How does a binder cover a surface whose chemistry changes every few ångströms? Our target, a nucleotidyltransferase domain-containing protein from an FCB group bacterium, sets a basic patch, an acidic patch and exposed hydrophobic side chains close together. A charge that suits one spot may be repelled at the next.

The target sequence: MAHSLDTSDAIISEAIIDQIVQKIVDQVNPLQVILFGSYARGMPNIDSDVDLFVIVESNLPRHKRSAKIRLLFSPAPCPLDILVYTPQEVESCSGVVNHIVTHVMTTGKILYERSPDRVCTSVD

The starting design, a 78-residue minibinder: NEWDELLEEVKKVRERFEELLREGKLKFDEDELDELYNQMEYLYYYLKYGKPEFEDTEELIKQFREEIEYFIKIMAEA

A model of the two together, with the target as the first chain:
């Protein structure tokens, strides 16, 4: 058996990341999905996780929201970390030095953003 | 190095913490569980992405080790 380190030892393709994001979009209806970390910087290694930040409206506490979204990927298709915040939580953390939210908002790459609700948009 | 070793330890502790949280085995109310979840999230992501490039990390490492030891303690009591 030659070297068979299939998923946890491989750089994850954009296609796989896009499939993960699309599943979140379809099941969660988020406001935004943001890629951050080494994949967003274009410098991942085999030990890197795919790091996603999901902004969603919810009345649930964060640990319950996060558990629901993580269950969509049980088992995970790759090393995957998902942070789940509401817009209000993002606003509350903005300006907090060294908070992960600040790092995501300054260094992340938006992979999905919900279109603004407008009459013209929905007619098209 | 010491920062990276700490991050690896926290990854294992976080994984176990989240298992116990999911299984309902932590003896805390919902607000306390959410606060613990937020503390672990802050700790993990600070270690993963927040390492200061040009500052002494020794004090942060001491603080984070104390936080990890607290999580280990409460999980052992579960």
């Amino acid at each position: 058996m030659a070297h068979s380190l299939d998923t946890s030892d491989a750089i994850i393709s954009e296609a796989i990341i896009d499939q993960i994001v699309q599943k979140i979009v379809d099941q969660v209806n988020p406001l935004q999905v943001i890629l951050f970390g080494s994949y967003a910087r274009g410098m991942p290694n085999i030990d890197s996780d795919v790091d996603l930040f999901v902004i969603v409206e919810s009345n649930l506490p964060r640990h319950k929201r996060s558990a629901k979204i993580r269950l969509l990927f049980s088992p995970a298709p790759c090393p995957l970390d998902i942070l789940v915040y509401t817009p209000q939580e993002v606003e509350s953390c903005s300006g907090v030095v060294n908070h992960i939210v600040t790092h995501v908002m300054t260094t992340g790459k938006i992979l999905y953003e919900r279109s603004p609700d407008r009459v013209c948009t929905s007619v098209d | 190095n010491e920062w990276d070793e700490l991050l690896e330890e926290v990854k294992k502790v976080r994984e176990r913490f989240e298992e116990l949280l999911r299984e309902g085995k932590l003896k805390f109310d919902e607000d306390e569980l959410d606060e613990l979840y937020n503390q672990m999230e802050y700790l993990y992501y600070y270690l993963k992405y927040g390492k200061p490039e040009f500052e002494d990390t020794e004090e942060l490492i001491k603080q984070f080790r104390e936080e990890i030891e607290y999580f280990i303690k409460i999980m052992a009591e579960a």

The binder lays its second helix across the site, with its first helix alongside. Every structure and outcome here comes from a prediction, and none from an assay. Each round edits the best design so far, the parent sequence, and is compared with it.

Does L7Y, in the first helix, make a worse binder? No, it is predicted to bind about the same. L7 has no stable contact with the target, and the tyrosine only grazes the target's D49, apparently too lightly to matter. We keep the parent sequence.

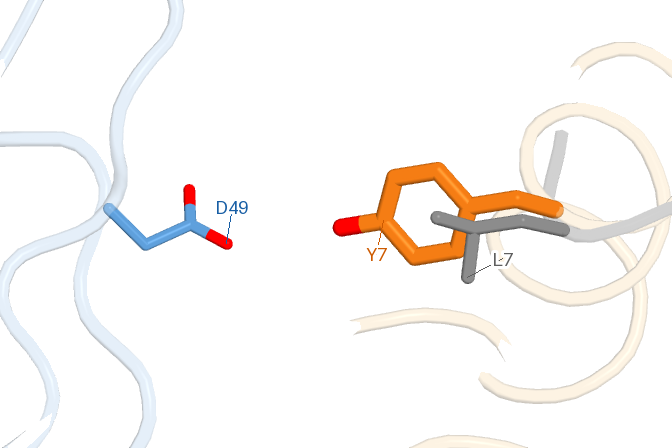
L7Y near the target's D49, with the old side chain gray, the new one orange and target residues blue. Each close-up shows one of several predicted models, with close polar atoms joined by dashes; the discussion ignores those that don't recur across predictions.

What is the verdict on N38E, in the second helix? Indifferent: no real change in predicted binding. N38 hydrogen-bonds to the target's R62 and rests against it. We might expect glutamate to pair with that arginine, but it merely lies alongside, without a salt bridge, and is not kept.

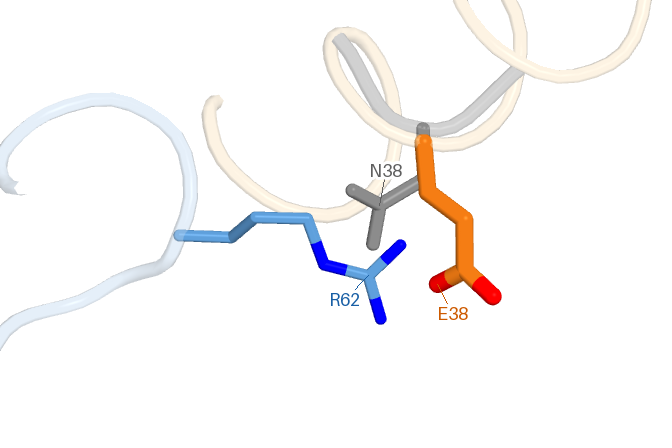
N38E beside the target's R62.

And the verdict on E18V, E41H and K48Q together? Unfavorable, with much weaker binding predicted. In the parent sequence, E18 on the first helix forms a salt bridge to the target's R70. On the second helix, E41 pairs with R62, touches L83 and hydrogen-bonds to Y85, while K48 meets the acidic D49, D51 and D81. The variant cannot be placed reliably on the target. Losing these charges is a plausible cause, though we cannot divide the blame.

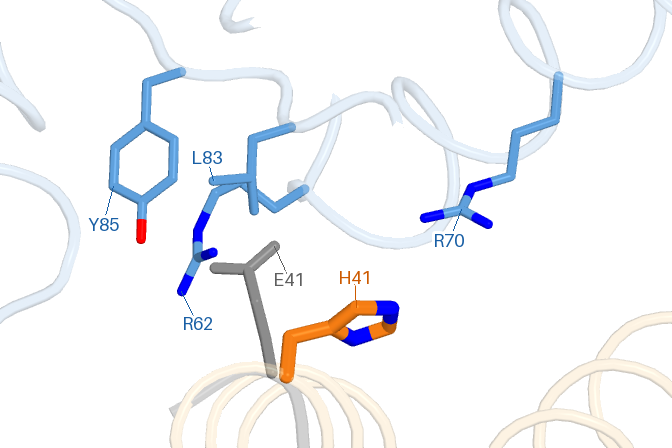
E41H, with the variant laid onto the earlier design's pose, near the target's R62, R70, L83 and Y85.

Will the target be held less tightly after L21S, E41I and Y49H? Yes, far less tightly in the prediction, with no trustworthy pose. L21, on the first helix, leans on the target's H63. Y49, at the end of the second, covers F36, G37 and I100 and hydrogen-bonds to D51. Serine and histidine offer less hydrophobic surface, and isoleucine cannot replace the charge of E41. Any of these losses could contribute.

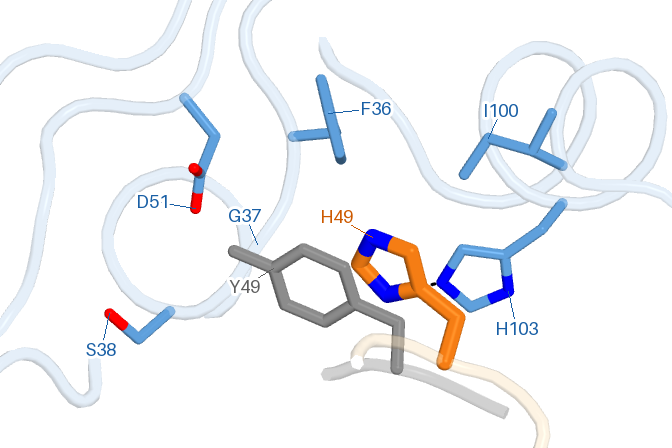
Y49H among the target's F36, G37, S38, D51, I100 and H103.

Does binding go down with E30Y, L33F and K48R, all in the second helix? Yes, predicted binding falls steeply, and the binder's position becomes uncertain. Tyrosine gives up the salt bridge from E30 to the target's K64, phenylalanine adds bulk where L33 just brushes H63, and arginine keeps a positive charge for the aspartates. This round judges only the combination.

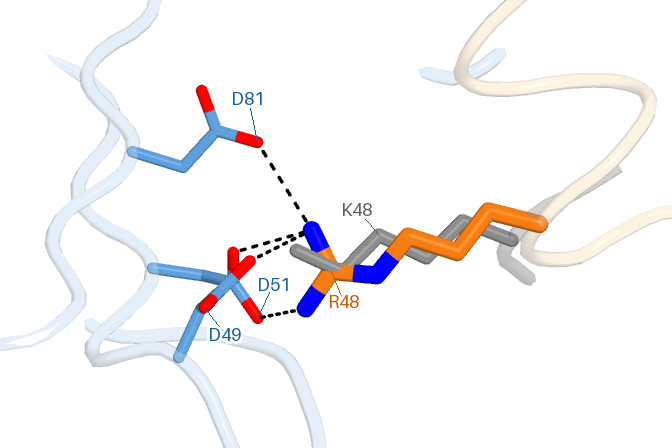
K48R by the target's D49, D51 and D81.

Is Y45E, in the second helix, likely to strengthen binding? No, it is predicted to weaken it. Y45 covers the target's hydrophobic F36, L83 and I100. Glutamate keeps L83 but turns to a salt bridge with R62 and a hydrogen bond with Y85. The binder's E41 loses its own hold on L83 and Y85 and picks up R70. The new polar contacts evidently fail to repay the lost aromatic cover.

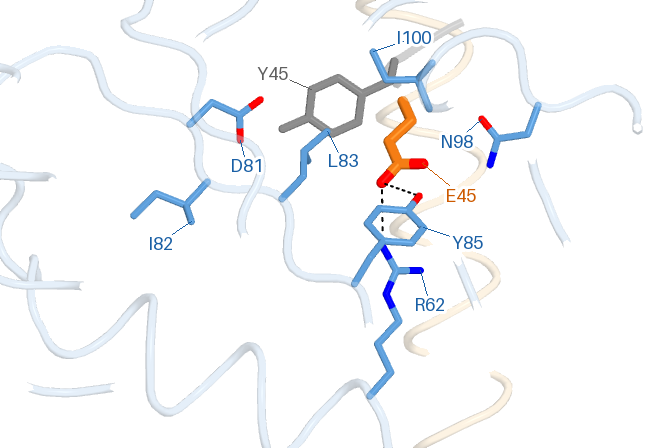
Y45E with the target's R62, D81, I82, L83, Y85, N98 and I100.

Do we get a worse binder from E30K? Yes, the modelled binding is weaker. The salt bridge to the target's K64 disappears, and the lysine only skims H63. Because this edit comes alone, it gives us better grounds to infer that an acid belongs opposite K64.

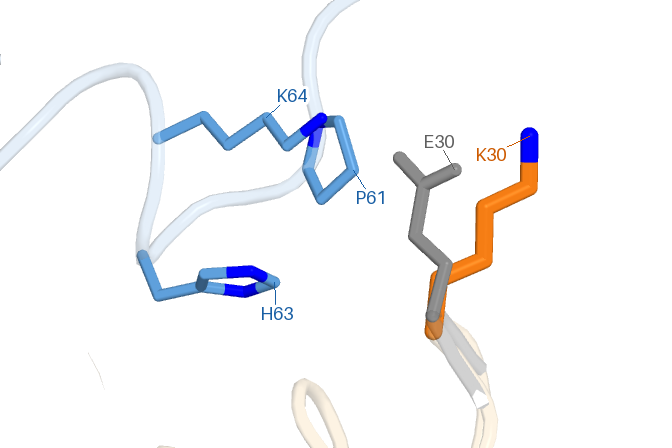
E30K near the target's P61, H63 and K64.

How should we judge Y37T, in the middle of the second helix? Unfavorable: weaker predicted binding. Y37 stretches across the target's R62, H63 and S66, hydrogen-bonding to the serine. The short threonine reaches only H63, and although the binder's L33 now settles against that histidine too, the lost breadth seems to count for more.

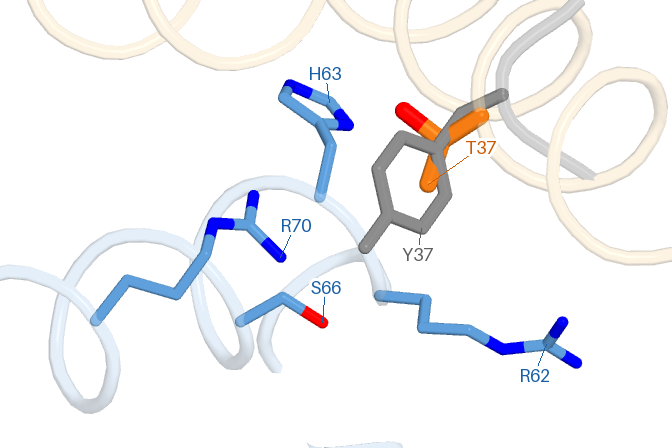
Y37T facing the target's R62, H63, S66 and R70.

What about Y37F, Y45W and G50V together? Neutral: predicted binding is essentially unchanged. F37 keeps the tyrosine's footprint without the hydrogen bond to S66, which suggests that the ring matters more than its hydroxyl. W45 retains the hydrophobic patch and extends to the target's D51 and D81. V50, in the loop after the helix, touches N98, where glycine had no lasting contact. Meanwhile the binder's E41 loses L83 and Y85, so gains and losses may cancel. The starting design remains the parent sequence.

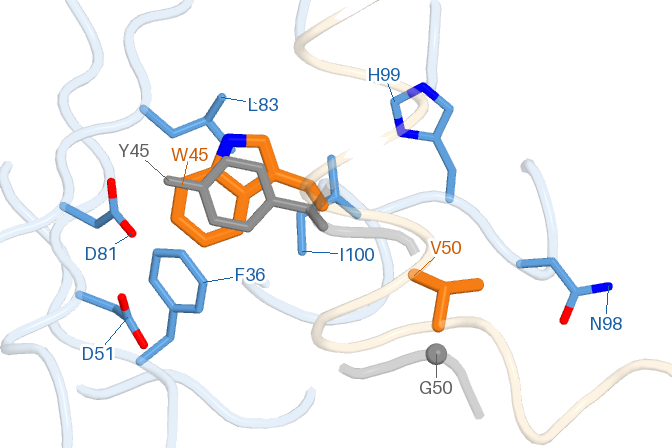
Y45W and G50V with the target's F36, D51, D81, L83, N98, H99 and I100.

Will the target be bound less tightly after K48R alone? No, more tightly, by prediction, and this becomes the parent sequence. Arginine keeps the salt bridges to the target's D51 and D81 while releasing D49. The binder's Y45 also takes over from Y44 in hydrogen-bonding to D81. The broad guanidinium group may span those strand aspartates better than lysine's compact amine. The earlier setback involving K48R therefore probably came from E30Y, L33F or the combination.

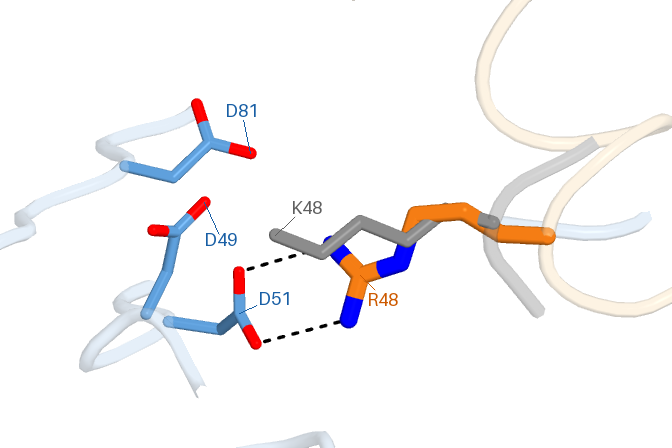
K48R and the target's D49, D51 and D81.

Does binding drop with R48A? Yes, sharply in the prediction. Alanine has neither the reach nor the charge for the target's D51 and D81, and makes no lasting contact. With no other edit involved, this is our clearest evidence that the acidic patch needs a positive partner. R48 stays.

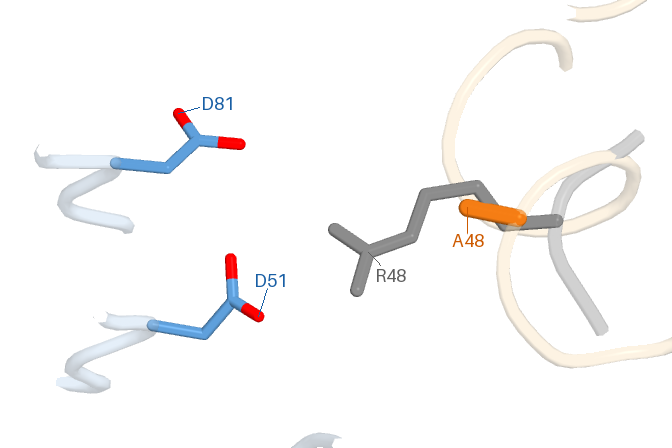
R48A opposite the target's D51 and D81.

Is E18N likely to strengthen binding? No, it is probably neutral, as modelled. Although E18 pairs with the target's R70 in the starting design, it has no stable contact in this parent sequence, and neither does asparagine. We leave E18 in place.

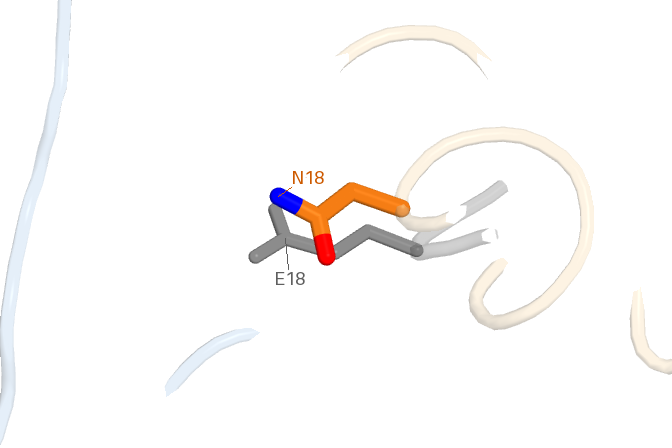
E18N, with no target residue close enough to be drawn.

Is the binder worse after R22D, L33K and Y46F? No, it is predicted to bind better, and all three edits enter the parent sequence. R22, on the first helix, lies against the target's A67 and R70, bringing like charges together. Aspartate turns that into a salt bridge with R70, and the binder's E18 now rests against R70 too. On the second helix, K33 touches H63 as leucine did, and F46 meets N98, whereas Y46 has no stable contact in the preceding parent sequence. The charge reversal is an appealing explanation, but nothing here isolates it.

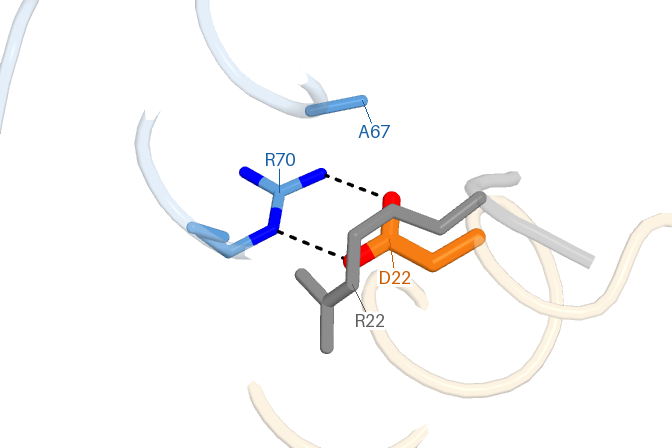
R22D next to the target's A67 and R70.

What is the binding verdict on E30D, E41F and R48I? Unfavorable: far weaker in the prediction, with no dependable placement of the binder. Aspartate shortens the side chain that reaches the target's H63 and K64. Phenylalanine removes the partner of R62, and isoleucine that of D51 and D81. Given R48A, the loss of arginine might suffice, so we learn little about the other edits.

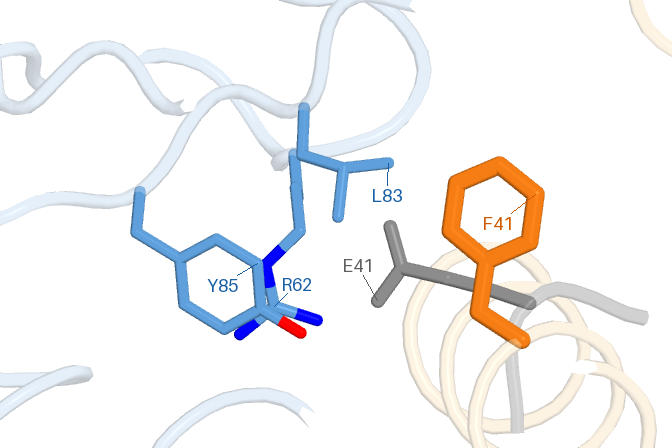
E41F near the target's R62, L83 and Y85.

And what do we make of D22E, E30Q and E41A? Unfavorable, with predicted binding greatly weakened and the pose unresolved. The first edit lengthens the acid facing the target's R70, the second neutralizes the partner of K64, and the third strips away the side chain serving R62, L83 and Y85. Every variant that replaces E41 fares very badly, which suggests that it matters, but each carries other edits too.

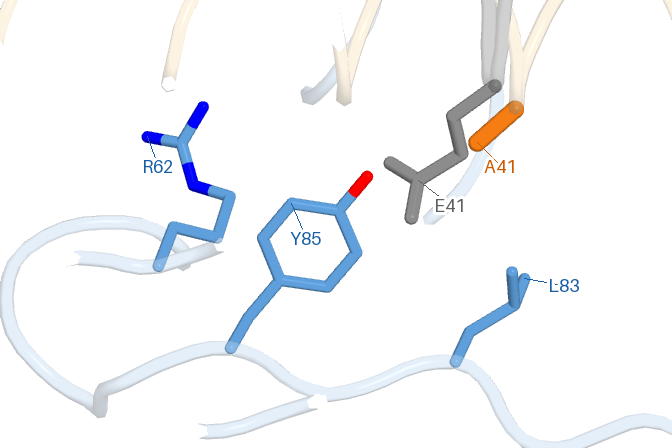
E41A with the target's R62, L83 and Y85.

Will E18N loosen binding in the present parent sequence? No, the target is predicted to be held about equally tightly. This time E18 does have a salt bridge to the target's R70. Asparagine loses it but stays against the arginine, while the binder's D22 gains contact with A67. Perhaps D22 already satisfies R70. The edit is not carried forward.

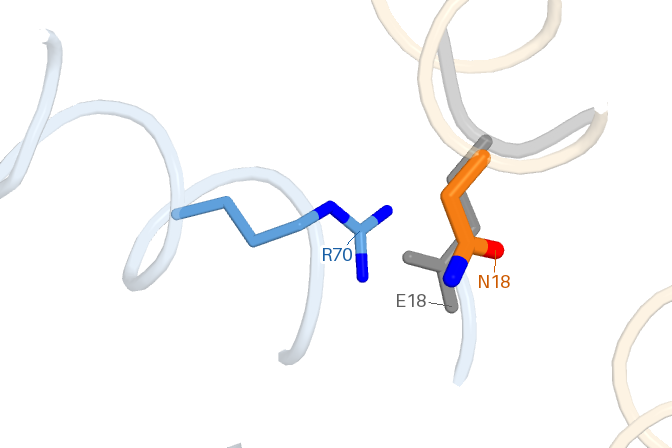
E18N beside the target's R70.

Does binding go down with N38I? No, predicted binding goes up, and we keep the edit. Isoleucine trades the hydrogen bond to the target's R62 for nonpolar contact with it. Arginine has a hydrocarbon stem, and with the binder's E41 already answering its charge, a hydrophobic neighbor may serve it best. That would also fit the earlier finding that glutamate adds nothing here.

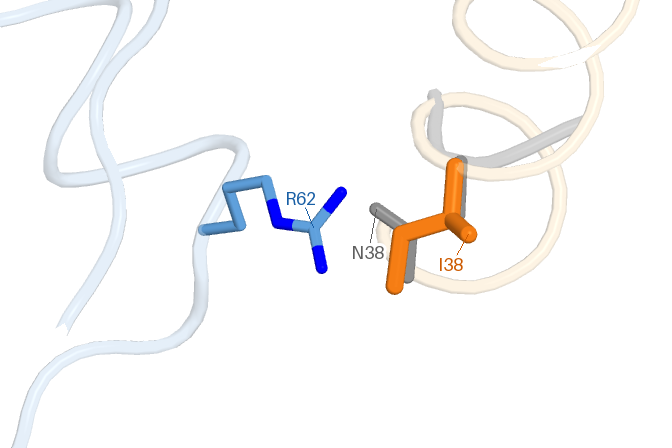
N38I against the target's R62.

This is the best design overall, carrying R22D, L33K, N38I, Y46F and K48R. It is predicted to bind far better than the start, with a confidently modelled interface.

The final sequence: NEWDELLEEVKKVRERFEELLDEGKLKFDEDEKDELYIQMEYLYYFLRYGKPEFEDTEELIKQFREEIEYFIKIMAEA

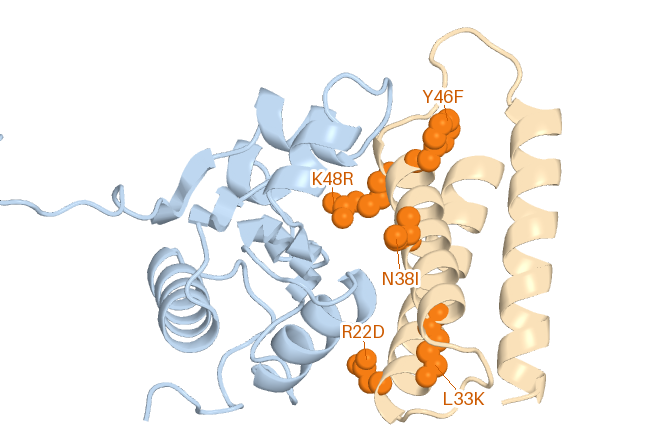
The whole final complex, with the target pale blue, the binder pale orange and the side chains that differ from the start as orange spheres.

So what does this target want? The predictions favor a second helix that matches each patch in turn. At binder position 48 they favor a positive charge for the target's D51 and D81, arginine over lysine. They favor glutamate at 30 opposite K64 and, less directly, glutamate at 41 opposite R62 and an acid at 22 opposite R70.

Between the charges, they favor aromatic rings at binder position 37, across R62, H63 and S66, and at 45, over F36, L83 and I100, with isoleucine at 38 against R62. The binder's L21, D34 and Y49 also sit in the final interface, but none is tested alone. Positions 7 and 18 tolerate the single edits tried.

The predictions argue against a positive charge at 30, a small side chain at 37 or 48, and an acid at 45, where even a new salt bridge does not appear to make up for uncovering the hydrophobic patch.